The target was a bacterial helix-turn-helix transcriptional regulator.

Target sequence: MRRRRTSRPRVRLNPQAVWEHLSRRDMTQNELARAAGISPGHISFLMNGKRSPSPGVRRRLRAALGVTDFDELFILESPRE

Starting nanobody, numbered sequentially along the chain: QLQLVETGGGLVKPGGSLRLSCVVSGFTLSGYLMAWVRQAPGKELEWVSDIMQDEGYIYYADSVKGRFTISTDNAKNTLYLQMSSLKPEDTAVYYCARVDFGDDGSSVYWGQGTQVTVSS

The predicted pose of the binder on its target:
Amino acid sequence: MRRRRTSRPRVRLNPQAVWEHLSRRDMTQNELARAAGISPGHISFLMNGKRSPSPGVRRRLRAALGVTDFDELFILESPRE
Amino acid sequence: QLQLVETGGGLVKPGGSLRLSCVVSGFTLSGYLMAWVRQAPGKELEWVSDIMQDEGYIYYADSVKGRFTISTDNAKNTLYLQMSSLKPEDTAVYYCARVDFGDDGSSVYWGQGTQVTVSS
Repeated sequence: MRRRRTSRPRVRLNPQAVWEHLSRRDMTQNELARAAGISPGHISFLMNGKRSPSPGVRRRLRAALGVTDFDELFILESPRE
Repeated sequence: QLQLVETGGGLVKPGGSLRLSCVVSGFTLSGYLMAWVRQAPGKELEWVSDIMQDEGYIYYADSVKGRFTISTDNAKNTLYLQMSSLKPEDTAVYYCARVDFGDDGSSVYWGQGTQVTVSS
């Protein structure tokens, strides 16, 4: 089934960027979670770097904060050992 | 395969207590982000509490802090919500949920819900 031999870049939520957008909108982190249709634990694990946001979650977060560009909220990280 | 079954709802007077149960099957709950979510009539869904046992993570909504307690019994594969000091505002259908982080998308698996009615 799985034959992938190359590492893909990881996507990480940029928590500093999220806090800036939240501050400009007078929103809390949990209000963002509600607007994006994800649980408070889900956003917490993304903000703390414990989980990576899936493409669907990335789209919902951009929509909830009214942003279009990937680089406004996310970081592509090169795979390392 | 995956099933989440909520029980324990009912009619209770303000100030009363209830314990909701969610028996899960098809997975071991301790490794997943599990949640209680409620929907009052005409309102949006509200995340009441969630827990990820293996990460030592618990969250409560401000509206329920100090009154509700989320917990698990791994031997019974059961999630609980102990509700105390109930208010009319707590009236809602309560759902047990599993949040799946997934590689290709997030999914939430829901139970059928159990009705909680807090009324004089």

All structures and binding outcomes described here were predicted by computation, not measured.

## Candidate 1: Y57M+G105Y

The nanobody mutations Y57M+G105Y ranked worse than the starting design, which remained the baseline. In CDR2, Y57 had rested against target G41 and F45 and hydrogen-bonded to the G41 backbone, while G105 in CDR3 had only grazed target S54. The candidate could not be placed reliably on the target, and neither mutation could be blamed alone.

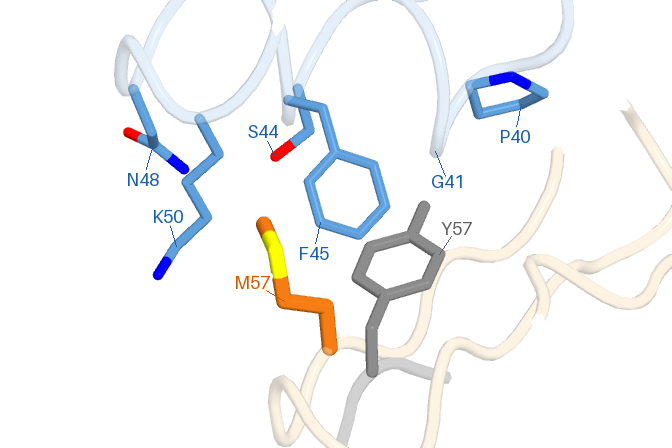
Y57M near target G41 and F45, with the old side chain gray, the new one orange and target residues blue. Throughout, dashed lines are the polar contacts of just the one model drawn; the text goes by what most predictions agree on, which may be fewer bonds.

## Candidate 2: D50N

D50N, in CDR2, was inferior by the score. The aspartate had hydrogen-bonded to target S39 and the backbone of target G41. Asparagine is similar in size but neutral, so the charge may have mattered, although no dependable model of the complex emerged.

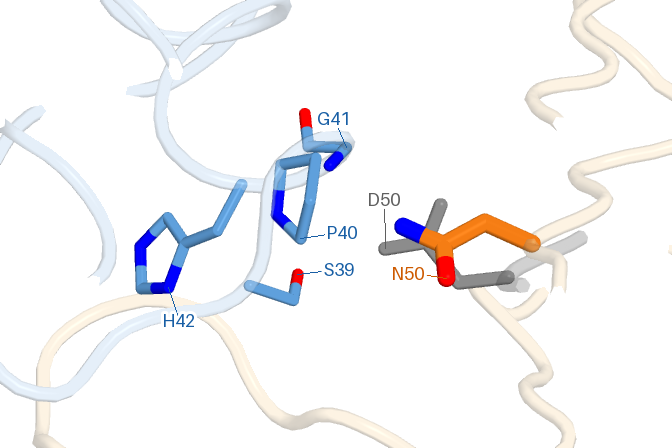
D50N beside target S39 and G41.

## Candidate 3: D50L

D50L also ranked worse than the baseline. Its binding geometry was uncertain, but a leucine side chain cannot form hydrogen bonds, which probably made it a poor partner for the polar groups of target S39 and G41.

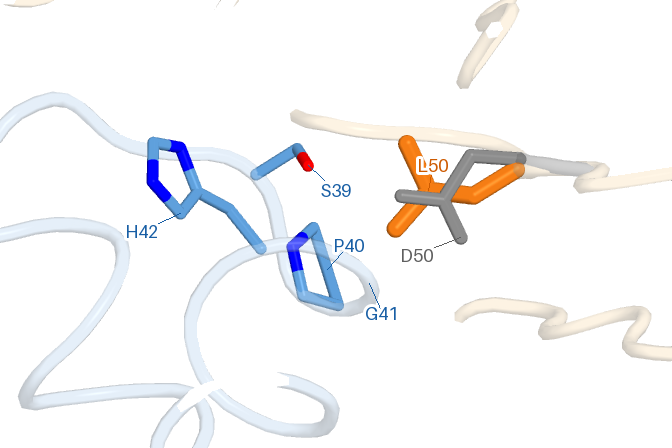
D50L overlaid on the baseline pose, near target S39 and G41.

## Candidate 4: Y59N+F101Y

The pair Y59N+F101Y proved inferior by the score. Y59 in CDR2 had lain against target N30 and P40, hydrogen-bonding to N30, and F101 in CDR3 had contacted target H42, F45 and R51. Either losing a ring or adding a hydroxyl could have disturbed this packing, but the model was too uncertain to show how.

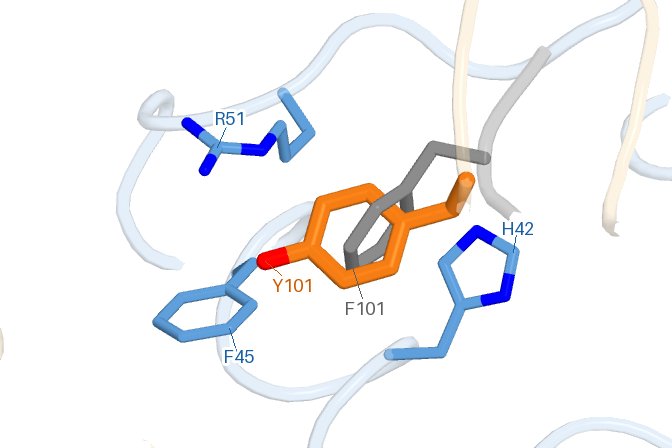
F101Y among target H42, F45 and R51.

## Candidate 5: E55F

With E55F in CDR2, the nanobody ranked worse. The glutamate had leaned on target F45 and formed a salt bridge with target K50. No reliable placement was found, but phenylalanine cannot supply that charge pairing, a plausible reason for the decline.

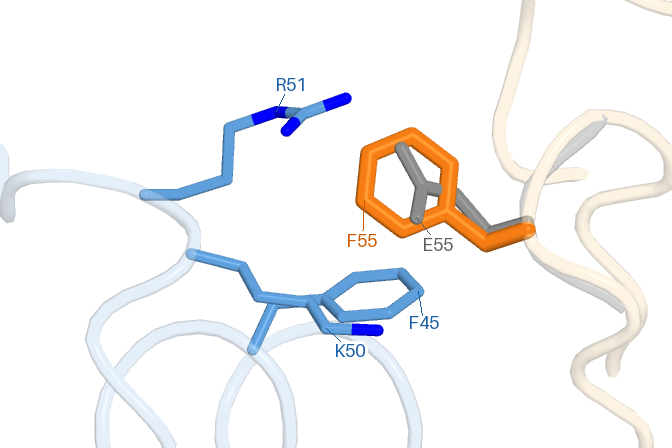
E55F overlaid on the baseline pose, near target F45, K50 and R51.

## Candidate 6: V99F+F101L

The CDR3 mutations V99F+F101L ranked worse. V99 had only brushed target S39 and H42, whereas F101 had sat against target H42, F45 and R51. The pair moved aromatic bulk from an established contact to a marginal one, but without a trustworthy structure the cause stayed unresolved.

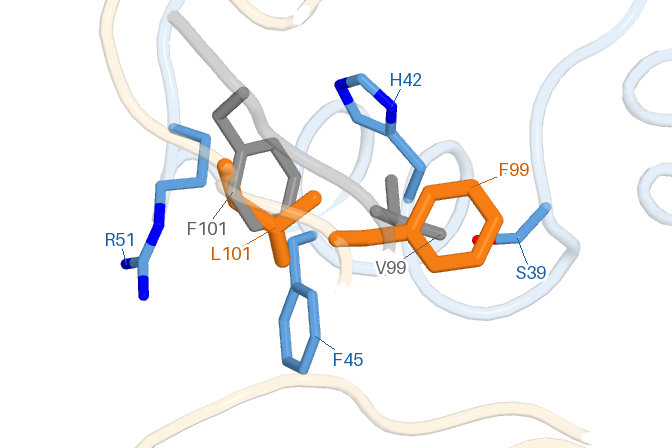
V99F+F101L near target S39, H42, F45 and R51.

## Candidate 7: D50S+G105I

D50S+G105I was inferior by the score, so the starting design was still the baseline. Serine shortened and neutralized the side chain that had bonded to target S39 and G41, while isoleucine replaced a flexible glycine near target S54. Either could have hurt, and the new contacts could not be assigned with confidence.

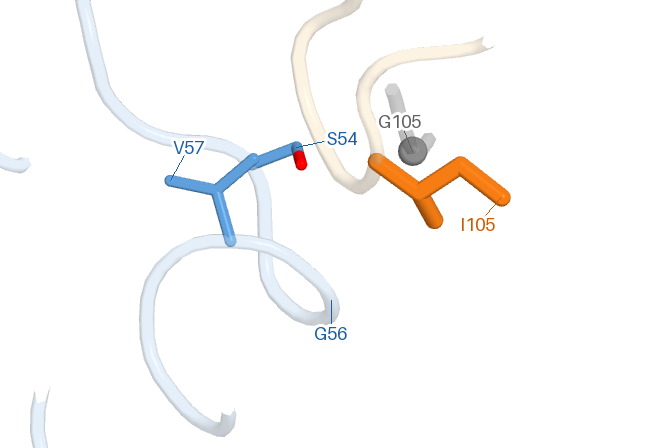
G105I overlaid on the baseline pose, near target S54, G56 and V57.

## Candidate 8: S106Q+S107T

S106Q+S107T, in CDR3, ranked better and became the baseline. S106 had made only glancing contact with target I38, H42, V57 and R60. The longer glutamine packed against target I38 and H42 and hydrogen-bonded to H42 and the backbone of target G37 and S39. Binder position 107 made no lasting contact before or after, so Q106 was the likelier contributor, though it was not introduced alone.

Elsewhere, binder L33 lost its contact with target F45, binder W47 its contact with target I38, and binder D50 its hydrogen bond to target S39.

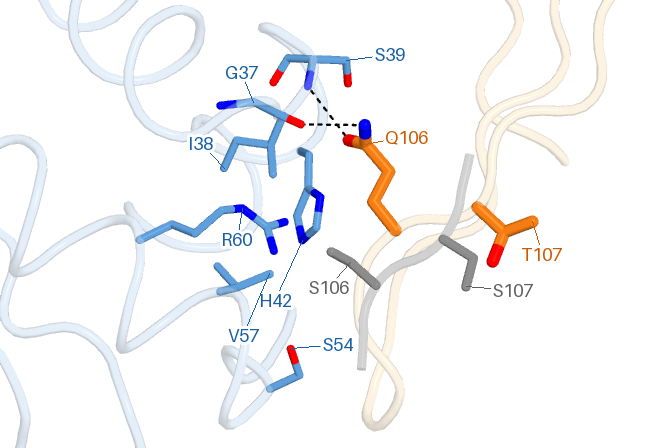
S106Q+S107T near target G37, I38, S39 and H42.

## Candidate 9: Y57R

Against the new baseline, Y57R ranked far worse. The tyrosine had covered target G41, S44 and F45 while bonding to the G41 backbone. Arginine gave no credible binding geometry; a flexible, charged chain was probably a poor substitute for a flat ring on this patch.

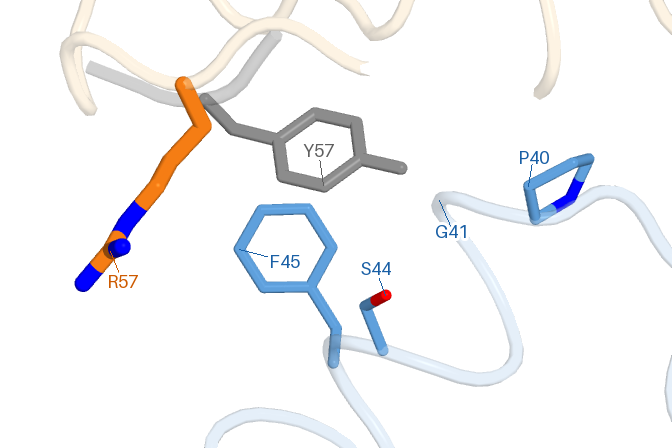
Y57R overlaid on the baseline pose, near target G41, S44 and F45.

## Candidate 10: D50E

D50E was far superior by the score and was carried forward. Glutamate kept the hydrogen bond to the target G41 backbone and restored the one to target S39. Its extra methylene group presumably let the same carboxylate reach both partners more comfortably. Binder E44 also gained a salt bridge with target R34, although binder Q106 no longer packed against target H42.

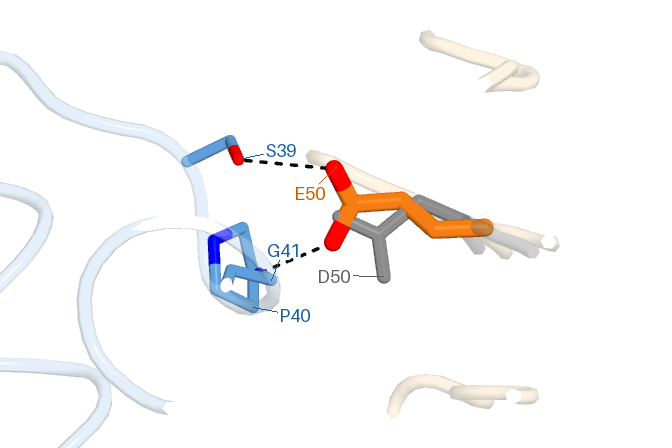
D50E beside target S39, P40 and G41.

## Candidate 11: E50D+Q106E

E50D+Q106E ranked far worse and was dropped. Shortening binder residue 50 removed its bond to target S39. E106 retained the glutamine's contacts with target I38, S39 and H42 and engaged S39 further, while binder D103 gained a backbone hydrogen bond with target S54. The added contacts evidently did not compensate, although this candidate could not separate the two mutations.

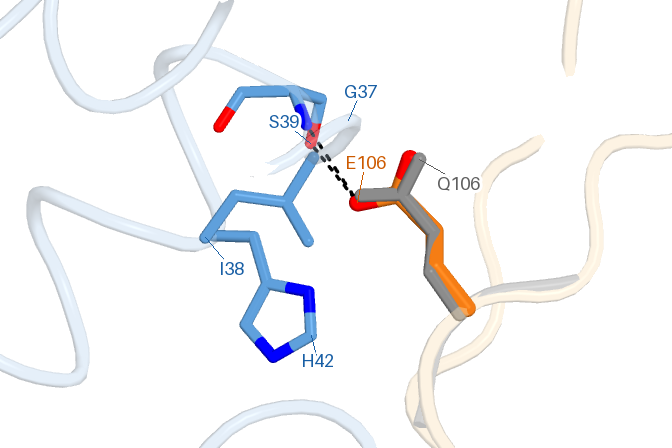
Q106E near target I38, S39 and H42.

## Candidate 12: Y57M

On its own, Y57M was inferior to the baseline by the score. Methionine still touched target F45 but lost the packing on target G41 and S44 and the bond to the G41 backbone. Binder L33 regained contact with target F45, apparently too little to replace the tyrosine's ring and hydroxyl.

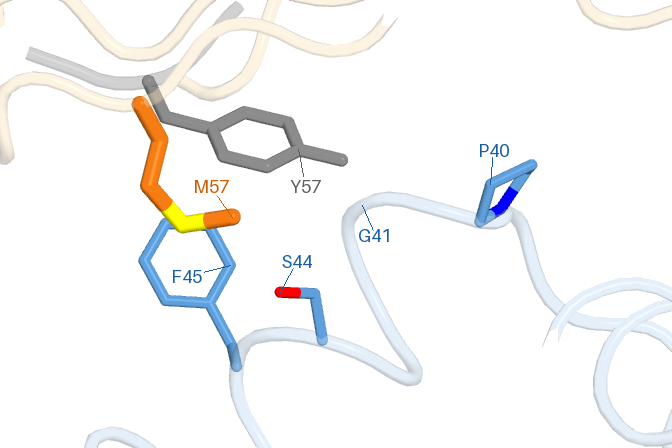
Y57M near target G41, S44 and F45.

## Candidate 13: M52H+F101I

M52H+F101I ranked better, and both mutations joined the baseline. In CDR2, H52 lay against target F45 as methionine had, and in CDR3, I101 kept the phenylalanine's contacts with target H42, F45 and R51. These unchanged partners did not explain the gain. A subtle repositioning may have helped, since binder E55 added a backbone hydrogen bond with target K50 and a salt bridge with target R51. Neither mutation could be credited separately.

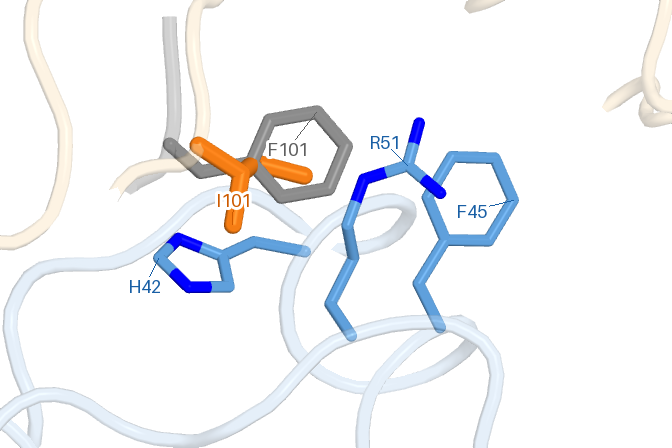
F101I among target H42, F45 and R51.

## Candidate 14: D104Y+Q106R

The CDR3 pair D104Y+Q106R was far inferior by the score. D104 had merely skimmed target S54, but Q106 had packed against target I38 and H42 and bonded to H42 and the target S39 backbone. Neither replacement held a steady contact. Losing the glutamine's interactions seemed the likelier cause, though Y104 may have contributed.

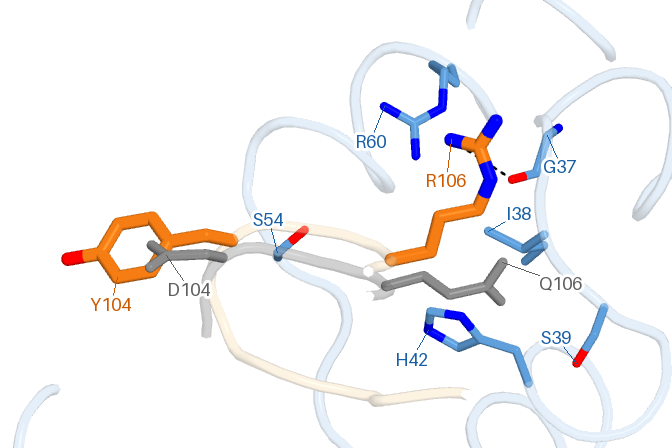
D104Y+Q106R near target I38, S39, H42 and S54.

## Candidate 15: Q106L

Q106L ranked far worse than the baseline. Leucine fitted against target I38, S39 and H42, and binder D103 gained a backbone hydrogen bond with target S54, but the glutamine's hydrogen bonds disappeared. This suggested that the site needed a polar partner as well as a snug fit.

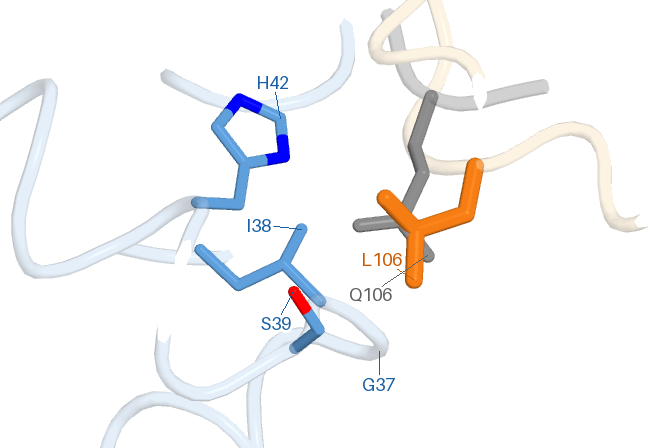
Q106L near target I38, S39 and H42.

## Candidate 16: E50D

The single reversion E50D was far inferior by the score and was not retained. Aspartate held the target G41 backbone but again lost target S39, supporting the inference that reach mattered in this design. The same reversion could therefore have accounted for much of the decline in candidate 11.

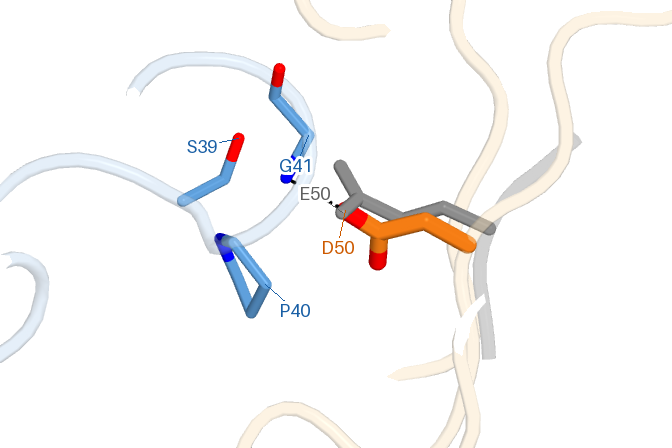
E50D beside target S39, P40 and G41.

## The final design and the target's preferences

Candidate 13, carrying D50E+M52H+F101I+S106Q+S107T, was the best overall. It ranked far better than the starting nanobody, and its interface was predicted with confidence.

Final sequence: QLQLVETGGGLVKPGGSLRLSCVVSGFTLSGYLMAWVRQAPGKELEWVSEIHQDEGYIYYADSVKGRFTISTDNAKNTLYLQMSSLKPEDTAVYYCARVDIGDDGQTVYWGQGTQVTVSS

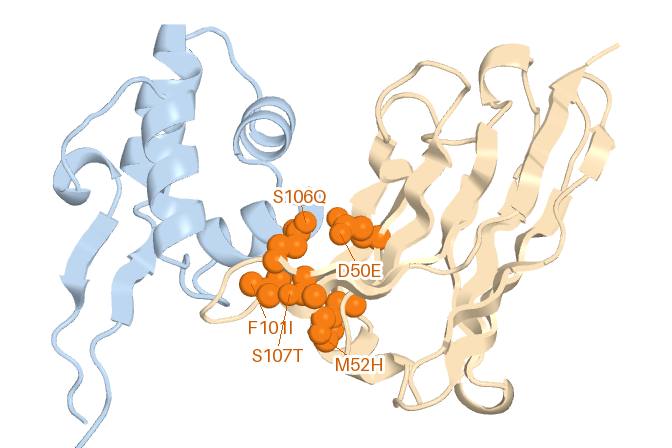
The final complex, with the target pale blue, the binder pale orange and side chains that differ from the start as orange spheres.

The predictions favored long polar side chains facing the target stretch from I38 to H42. Binder E50 supplied a carboxylate reaching target S39 and the G41 backbone, and binder Q106 an amide suited to target H42 and the S39 backbone. Binder Y57 combined a backbone hydrogen bond with aromatic packing across target G41, S44 and F45.

Around these positions, the favored design set binder H52 and the hydrophobic I101 against target F45, and paired the acidic binder E55 with target K50 and R51. Binder L33, W47 and Y59 added packing along target S39 to G41.

The predictions argued against shorter or neutral side chains at binder position 50, methionine or arginine at 57, phenylalanine at 55 and leucine at 106. Charged residues at 106 and bulky ones at 99, 104 or 105 also appeared in worse-ranked candidates, but only alongside other mutations, so the case for avoiding them was less certain.